The surface covered by the binder in this example is formed by several helices and their adjoining loops, where leucine and aromatic side chains lie among lysines and a glutamate. It belongs to a SarA/SarZ/Rot-like helix-turn-helix transcriptional regulator from Mammaliicoccus sciuri, and the binder is a nanobody of 116 residues. All structures and outcomes here are computed, so better and worse refer to predictions rather than measured affinities.

Target sequence: MNLKQIKNYLDYMEKIEKEILKEFGIDLNDLKIILIISNNNNTISKVEAYKHSNLKVSAFNIHVKKLYKLGYIHKERDVVDERTLILSTNQKLVNKIEERFNLIKRL

Starting nanobody: EVQLVESGGGLVQAGGSLGLSCSASGLTFSDYIFGWYRQAPGKQREFVARIFLGGLIVYADTVKGRFTISRDNAKNTVYLQMNSLKPEDTAVYYCSSFKVYGDDYWGQGTLVTVSS

The predicted pose of the binder on its target:
Amino acid sequence: MNLKQIKNYLDYMEKIEKEILKEFGIDLNDLKIILIISNNNNTISKVEAYKHSNLKVSAFNIHVKKLYKLGYIHKERDVVDERTLILSTNQKLVNKIEERFNLIKRL
Amino acid sequence: EVQLVESGGGLVQAGGSLGLSCSASGLTFSDYIFGWYRQAPGKQREFVARIFLGGLIVYADTVKGRFTISRDNAKNTVYLQMNSLKPEDTAVYYCSSFKVYGDDYWGQGTLVTVSS
Repeated sequence: MNLKQIKNYLDYMEKIEKEILKEFGIDLNDLKIILIISNNNNTISKVEAYKHSNLKVSAFNIHVKKLYKLGYIHKERDVVDERTLILSTNQKLVNKIEERFNLIKRL
Repeated sequence: EVQLVESGGGLVQAGGSLGLSCSASGLTFSDYIFGWYRQAPGKQREFVARIFLGGLIVYADTVKGRFTISRDNAKNTVYLQMNSLKPEDTAVYYCSSFKVYGDDYWGQGTLVTVSS
């Protein structure tokens, strides 16, 4: 891969960042967390989502709080172990985001 | 049935101000994200502003600092206050709504013309 190809990828990622901010109010780390939850059948413990995120714990918590306030994820305590938080999302959100990315590809 | 109805469009001189309203019916207003888009003749529709659940607001760079989106849940109404208007702001302005678990809705639009 040469530097021209790398520049093309960086320009494309900038378009993605601008589009998901306008349409969904999120950045790439927010999107990463949504995808971690979605890839685990739309439900995962907060601890496991954190492990997959490769974020510092403070940054991860900030993004989870933002996504909760936006209504894109839900938080519930585990019925059996109330110290465990369970994160969930809805496949319709994931589908809407994917549809927008398909439109970006056509640009 | 869901309806979004824009109002407040008209002719205004450059540098002037205009306030748009979008009245929503047939939906649970507090569950929806609302936004404004605009389309000038012969151009693609472009994003103007959006107000998300939880109070997050995003503006297009071209209107930031001049336009203000707000919502009044008691009146089921979204507003777009447009200040320091420029001829390039001339367009049909559309109200939109978005709910993660439902369909998107659009109004019929209101024309804003900014003259030199």

Numbering is sequential along each chain and follows no antibody scheme. From the nanobody's framework, Tyr37 hydrogen-bonds to target Glu23 and Phe47 rests against target Lys22. CDR2 covers the target's Leu21 to Gly25 together with Leu70, while CDR3 reaches across to Tyr72 and the stretch from Asn90 to Lys96, where its Asp104 forms a salt bridge with the target's Lys96. All mutations are in the nanobody. Each mutant is built from and compared with the reference, the best design so far, which is initially the starting sequence.

The first mutant is F52L+G102N. Phe52 in CDR2 lies against the target's Glu23, Phe24, Gly25 and Leu70, and Gly102 in CDR3 hydrogen-bonds through its backbone to target Lys96. Grafting the pair onto the reference greatly loosens its predicted grip. No reliable pose emerges. The smaller side chain at 52 or the loss of glycine's flexibility at 102 could be responsible, and this mutant cannot separate them.

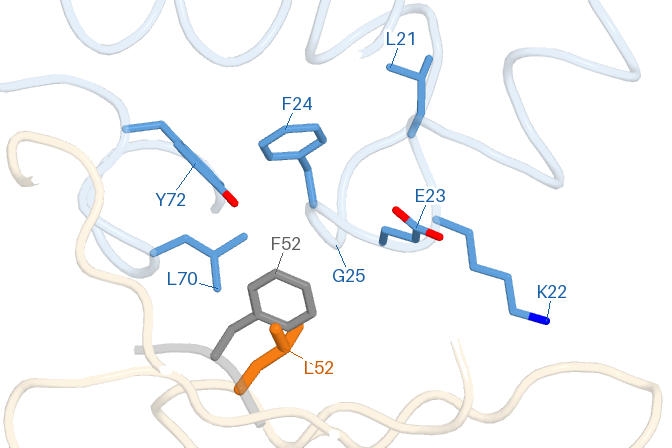
F52L beside target Leu21 to Gly25, Leu70 and Tyr72, with the old side chain gray, the new one orange and target residues blue. The close-ups each come from a single predicted structure, whose polar contacts are dashed; the description keeps to bonds found in a majority of the models.

Y101L replaces a CDR3 tyrosine that hydrogen-bonds to target His74 and leans on Asn90 and Lys92. The model expects binding to fall. Leucine keeps only the contact with Lys92, which suggests that a purely hydrocarbon side chain of this shape is a poor match for these polar neighbours.

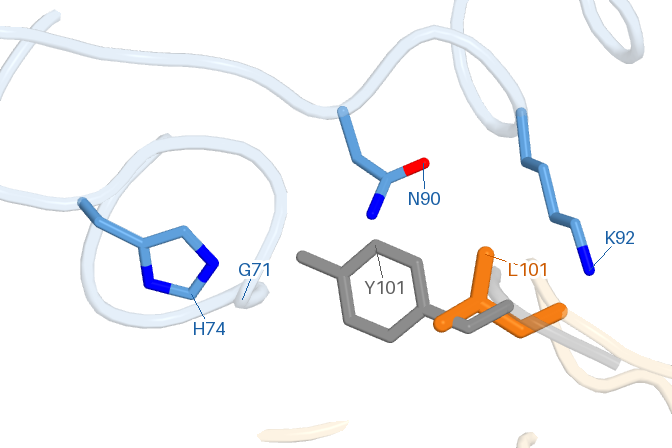
Y101L with target Gly71, His74, Asn90 and Lys92.

L53F+Y101L makes the same tyrosine replacement and also enlarges CDR2 Leu53, which only grazes the target's Lys69 and Leu70. The predicted result is a large setback, and the model cannot place the nanobody with confidence. Since Y101L alone costs less, the phenylalanine appears to add harm, perhaps because its ring finds no room.

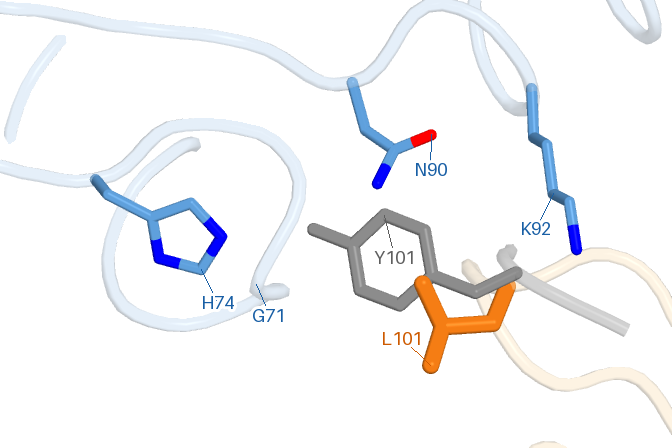
The Y101L mutation of this pair, with target Gly71, His74, Asn90 and Lys92.

R50Q alters a CDR2 arginine that forms a salt bridge with target Glu23 and a hydrogen bond to the backbone of target Lys22. In silico, affinity declines sharply, and no dependable complex is found. Glutamine can donate hydrogen bonds, but it is shorter and uncharged, so it probably cannot serve both partners.

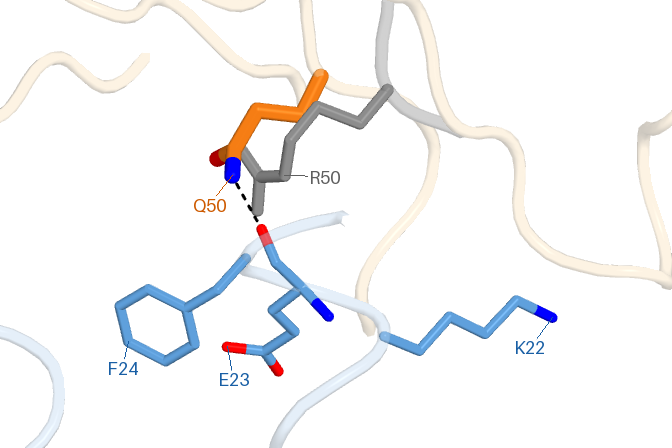
R50Q with target Lys22, Glu23 and Phe24.

R50Y+F98Y changes that arginine along with CDR3 Phe98, which sits against the target's Phe24 and Lys96. Introducing both tyrosines is predicted to weaken the hold severely, leaving the binding mode uncertain. Loss of the arginine's charge is a plausible cause, although the added hydroxyl at 98 may contribute.

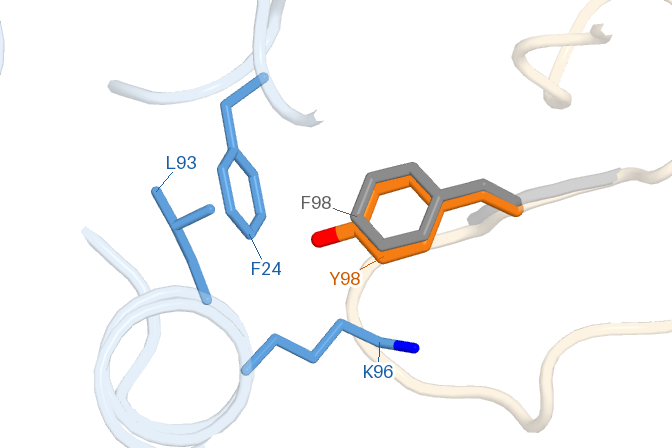
F98Y laid onto the reference pose, with target Phe24, Leu93 and Lys96.

F52L now appears alone, exchanging the ring that spans target Glu23 to Gly25 and Leu70 for a branched aliphatic group. Binding is expected to drop steeply, and no convincing pose results. This mutation is therefore damaging even without G102N. Hydrophobicity alone seems insufficient here, probably because a broad, flat ring is needed to cover the target's surface around Gly25.

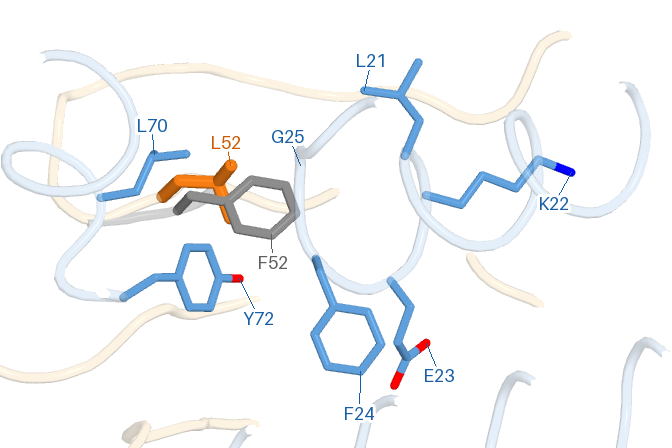
F52L with target Leu21 to Gly25, Leu70 and Tyr72.

F52S puts a small polar residue in place of the same ring over target Phe24, Gly25 and Leu70. The computed verdict is a major setback, with no settled placement of the nanobody. Serine would leave most of that patch uncovered, consistent with a need for the ring's bulk and shape.

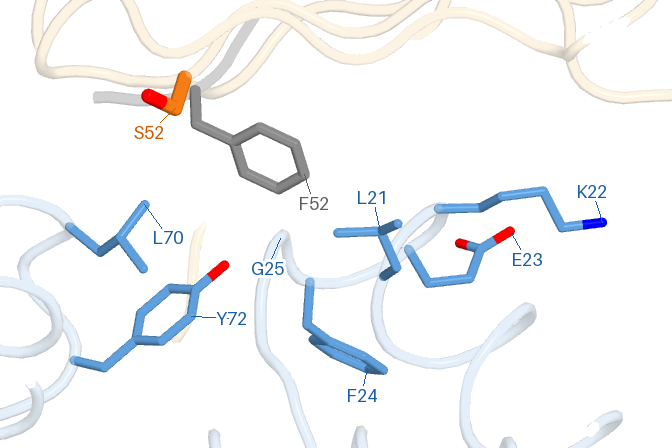
F52S laid onto the reference pose, with target Leu21 to Gly25, Leu70 and Tyr72.

V58L adds one carbon to a CDR2 valine that touches target Leu21. Modelled affinity sinks far below that of the reference, and the pose becomes unreliable. The contacts do not explain so large an effect. Leucine may crowd the site, or it may support the nanobody's strand less well than β-branched valine.

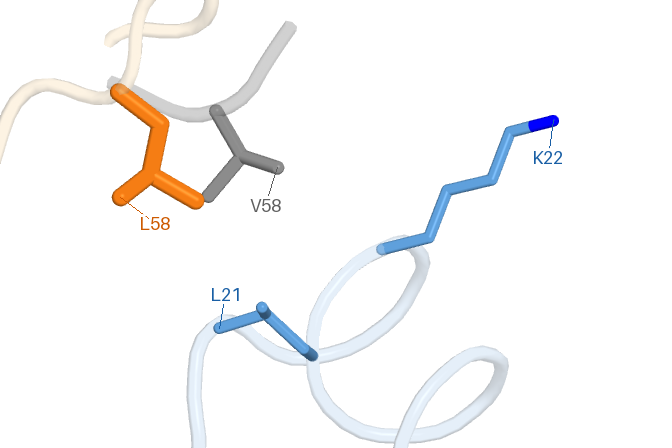
V58L with target Leu21 and Lys22.

V100M+Y101K changes adjacent CDR3 residues. Val100 nestles against the target's Tyr72 and Leu93, while Tyr101 meets His74, Asn90 and Lys92. Together the mutations greatly loosen the predicted grip, and no trustworthy pose remains. Methionine may be too long for the valine's niche, and lysine brings a positive charge near target Lys92, but neither effect is isolated.

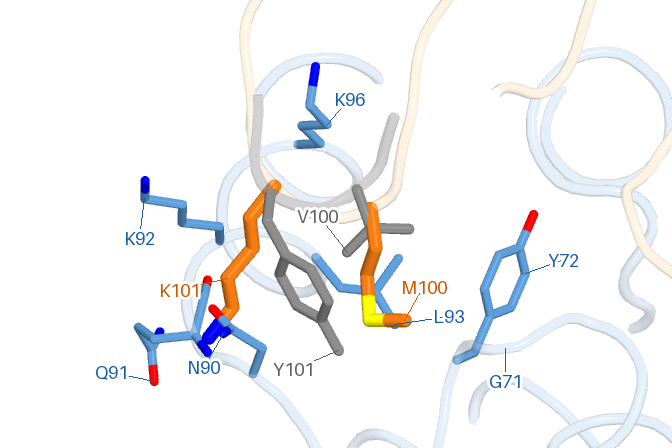
V100M+Y101K laid onto the reference pose, with target Gly71, Tyr72, Asn90 to Leu93 and Lys96.

Y101Q substitutes a neutral amide for the tyrosine that bonds to target His74 and contacts Asn90 and Lys92. The model expects binding to hold about level, and the reference is retained. Gln101 rests on Asn90 and makes a hydrogen bond involving backbone with Lys92. The ring and its bond to His74 thus seem dispensable, at least when other contacts take their place.

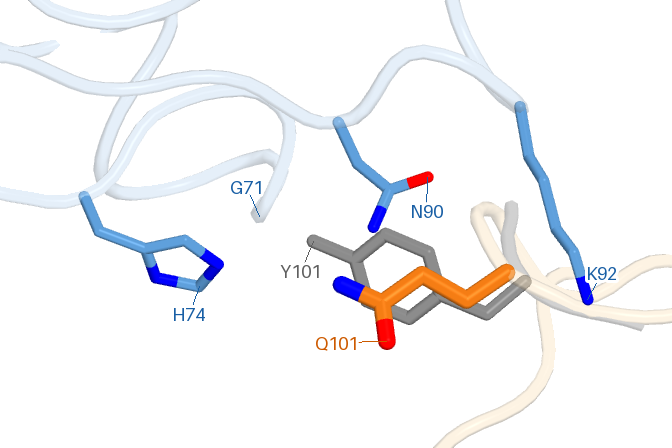
Y101Q with target Gly71, His74, Asn90 and Lys92.

Y101R places a long, positively charged side chain at the same site beside target His74, Asn90 and Lys92. The prediction is a setback. The nanobody adopts a different pose, in which Arg101 forms salt bridges with the target's Glu17 and Asp27. Arginine presumably suits those acids better than the neighbourhood of Lys92, yet new salt bridges need not mean a better interface overall.

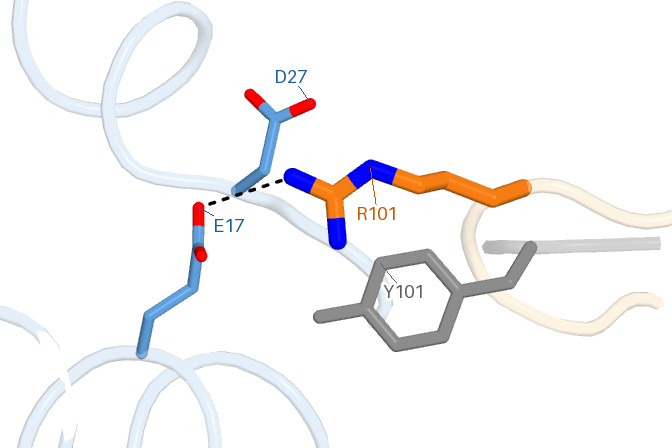
Y101R with target Glu17 and Asp27, the old nanobody laid onto the new pose.

F98Y+Y101L adds a hydroxyl to the ring that touches target Phe24 and Lys96, and again removes the tyrosine that reaches target His74. Computed affinity declines relative to the reference. Tyr98 hydrogen-bonds to the backbone of target Glu23, and Leu101 touches only Lys92. The nanobody's Val100 gains a backbone hydrogen bond to target Lys96, but Gly102 and Asp104 lose their bonds to that lysine, and Arg50 loses its salt bridge to Glu23. The hydroxyl may shift the interface, though Y101L is unfavorable even alone.

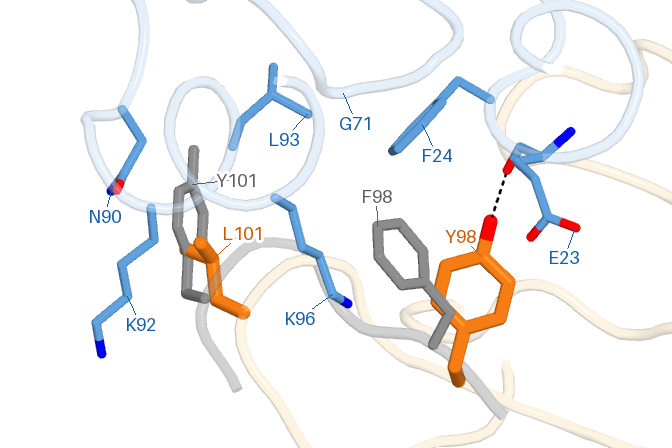
F98Y+Y101L with target Glu23, Phe24, Gly71, Asn90, Lys92, Leu93 and Lys96.

Y32N+Y101A replaces CDR1 Tyr32, which has no steady contact with the target, and trims Tyr101, the partner of target His74, Asn90 and Lys92, to a methyl group. This pair tightens the predicted grip and becomes the new reference. Ala101 touches Asn90, while Asn32 also makes no lasting contact. A small residue at 101 may let CDR3 settle more comfortably, but an indirect effect from position 32 is also possible, so the credit belongs to the pair.

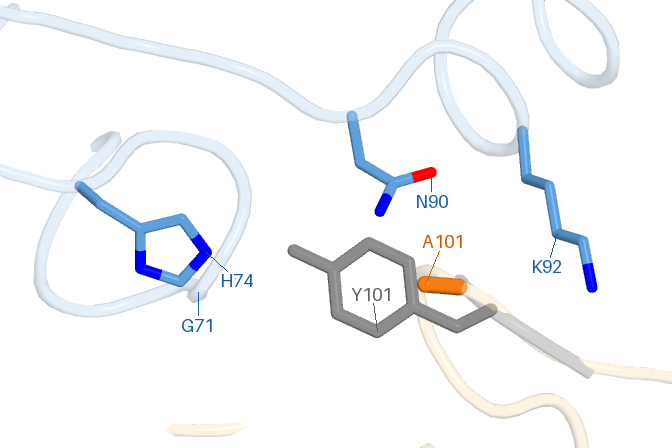
The Y101A mutation of this pair, with target Gly71, His74, Asn90 and Lys92.

R50K+L53F is built on this new reference, in which Arg50 lies against target Glu23 while keeping its salt bridge and its bond to the Lys22 backbone, and Leu53 rests on target Leu70. Binding is expected to fall drastically, and the model finds no credible pose. Lysine preserves the charge but lacks arginine's branched set of hydrogen-bond donors. However, L53F has already appeared harmful, so the lysine cannot be judged separately.

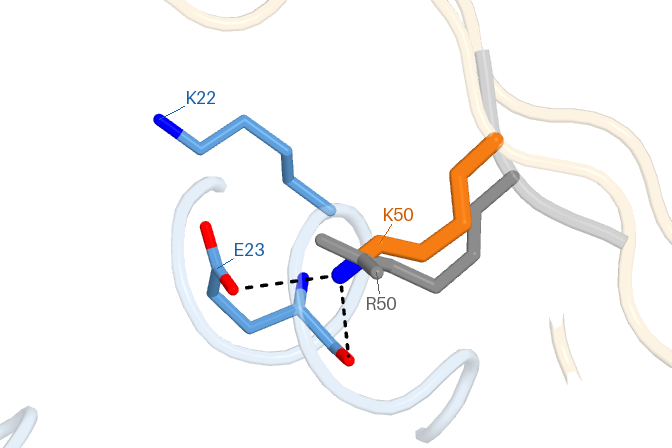
The R50K mutation of this pair, with target Lys22 and Glu23.

F98W enlarges the CDR3 ring that, in the current reference, packs only against target Lys96. The predicted result is an improvement, and the mutation is carried forward into a new reference. Trp98 contacts the target's Phe24, Tyr72, Leu93 and Lys96. Its indole probably fills this largely hydrophobic patch more completely, outweighing the loss of a backbone hydrogen bond from the nanobody's Lys99 to target Lys96.

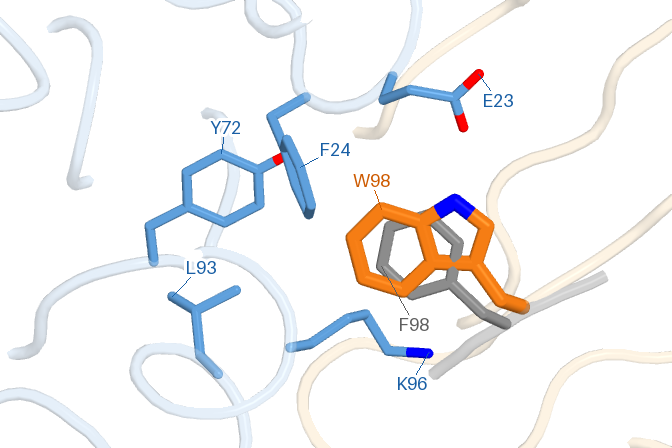
F98W with target Glu23, Phe24, Tyr72, Leu93 and Lys96.

L53P replaces the CDR2 leucine resting on target Leu70 with a residue that restricts the backbone. In silico, affinity declines steeply. Pro53 only brushes the target's Lys69 and Leu70. In CDR3, Trp98 also loses target Tyr72 and Leu93, and Ala101 loses target Asn90. A local change in CDR2 thus seems to disturb the seating of the whole nanobody.

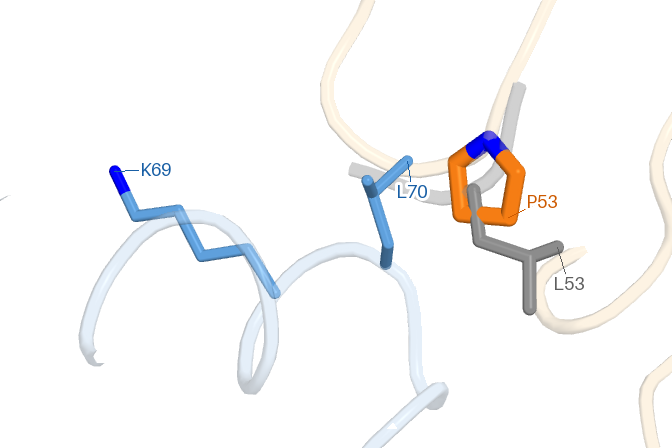
L53P with target Lys69 and Leu70.

R50P exchanges the arginine that engages target Glu23 and the Lys22 backbone for proline. Grafting it onto the reference greatly loosens the predicted grip, and no pose is well supported. Proline offers neither a charge nor a hydrogen-bond donor, and it may also distort the strand leading into CDR2.

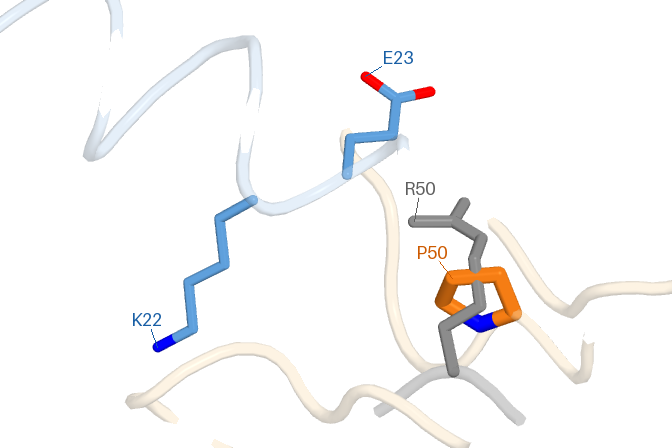
R50P with target Lys22 and Glu23.

The best design overall carries Y32N+F98W+Y101A. It is predicted to bind far better than the starting nanobody, although confidence in its modelled interface is only moderate.

Final nanobody: EVQLVESGGGLVQAGGSLGLSCSASGLTFSDNIFGWYRQAPGKQREFVARIFLGGLIVYADTVKGRFTISRDNAKNTVYLQMNSLKPEDTAVYYCSSWKVAGDDYWGQGTLVTVSS

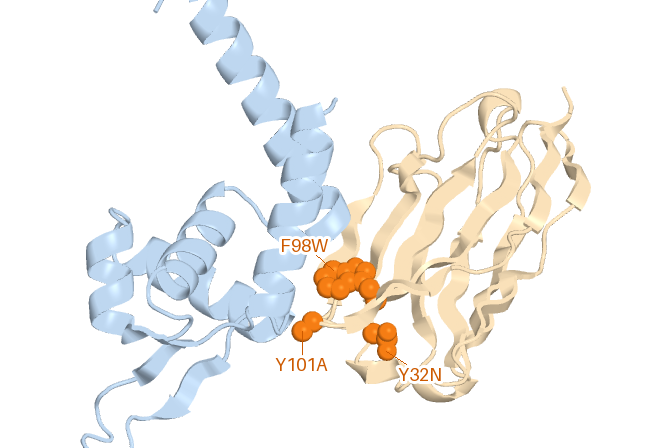
The whole final complex, with the target pale blue, the nanobody pale orange and the side chains that differ from the start as orange spheres.

Against this target, the predictions favor keeping CDR2 as it is. Arg50 supplies charge and hydrogen bonds to the target's Glu23 and Lys22 backbone, and Phe52 lays an aromatic ring across target Glu23 to Gly25 and Leu70. Every mutant that changes either residue is predicted to bind far worse. Leucine at 53 is preferred to proline and apparently to phenylalanine, and compact valine at 58 is preferred to leucine. Framework Tyr37 and Phe47 complete this side of the interface, though neither is varied here.

In CDR3, the predictions favor a large aromatic at 98, with tryptophan covering the target's Phe24, Tyr72, Leu93 and Lys96. The best design retains Val100 against target Tyr72 and Leu93, and Gly102 and Asp104 as partners for target Lys96. Position 101 tolerates neutral glutamine and does best as alanine, seen only alongside Y32N. The changes to avoid are leucine or a positive charge at 101, a smaller side chain at 52, proline in CDR2 at 50 or 53, and any disruption of the salt bridge to the target's Glu23.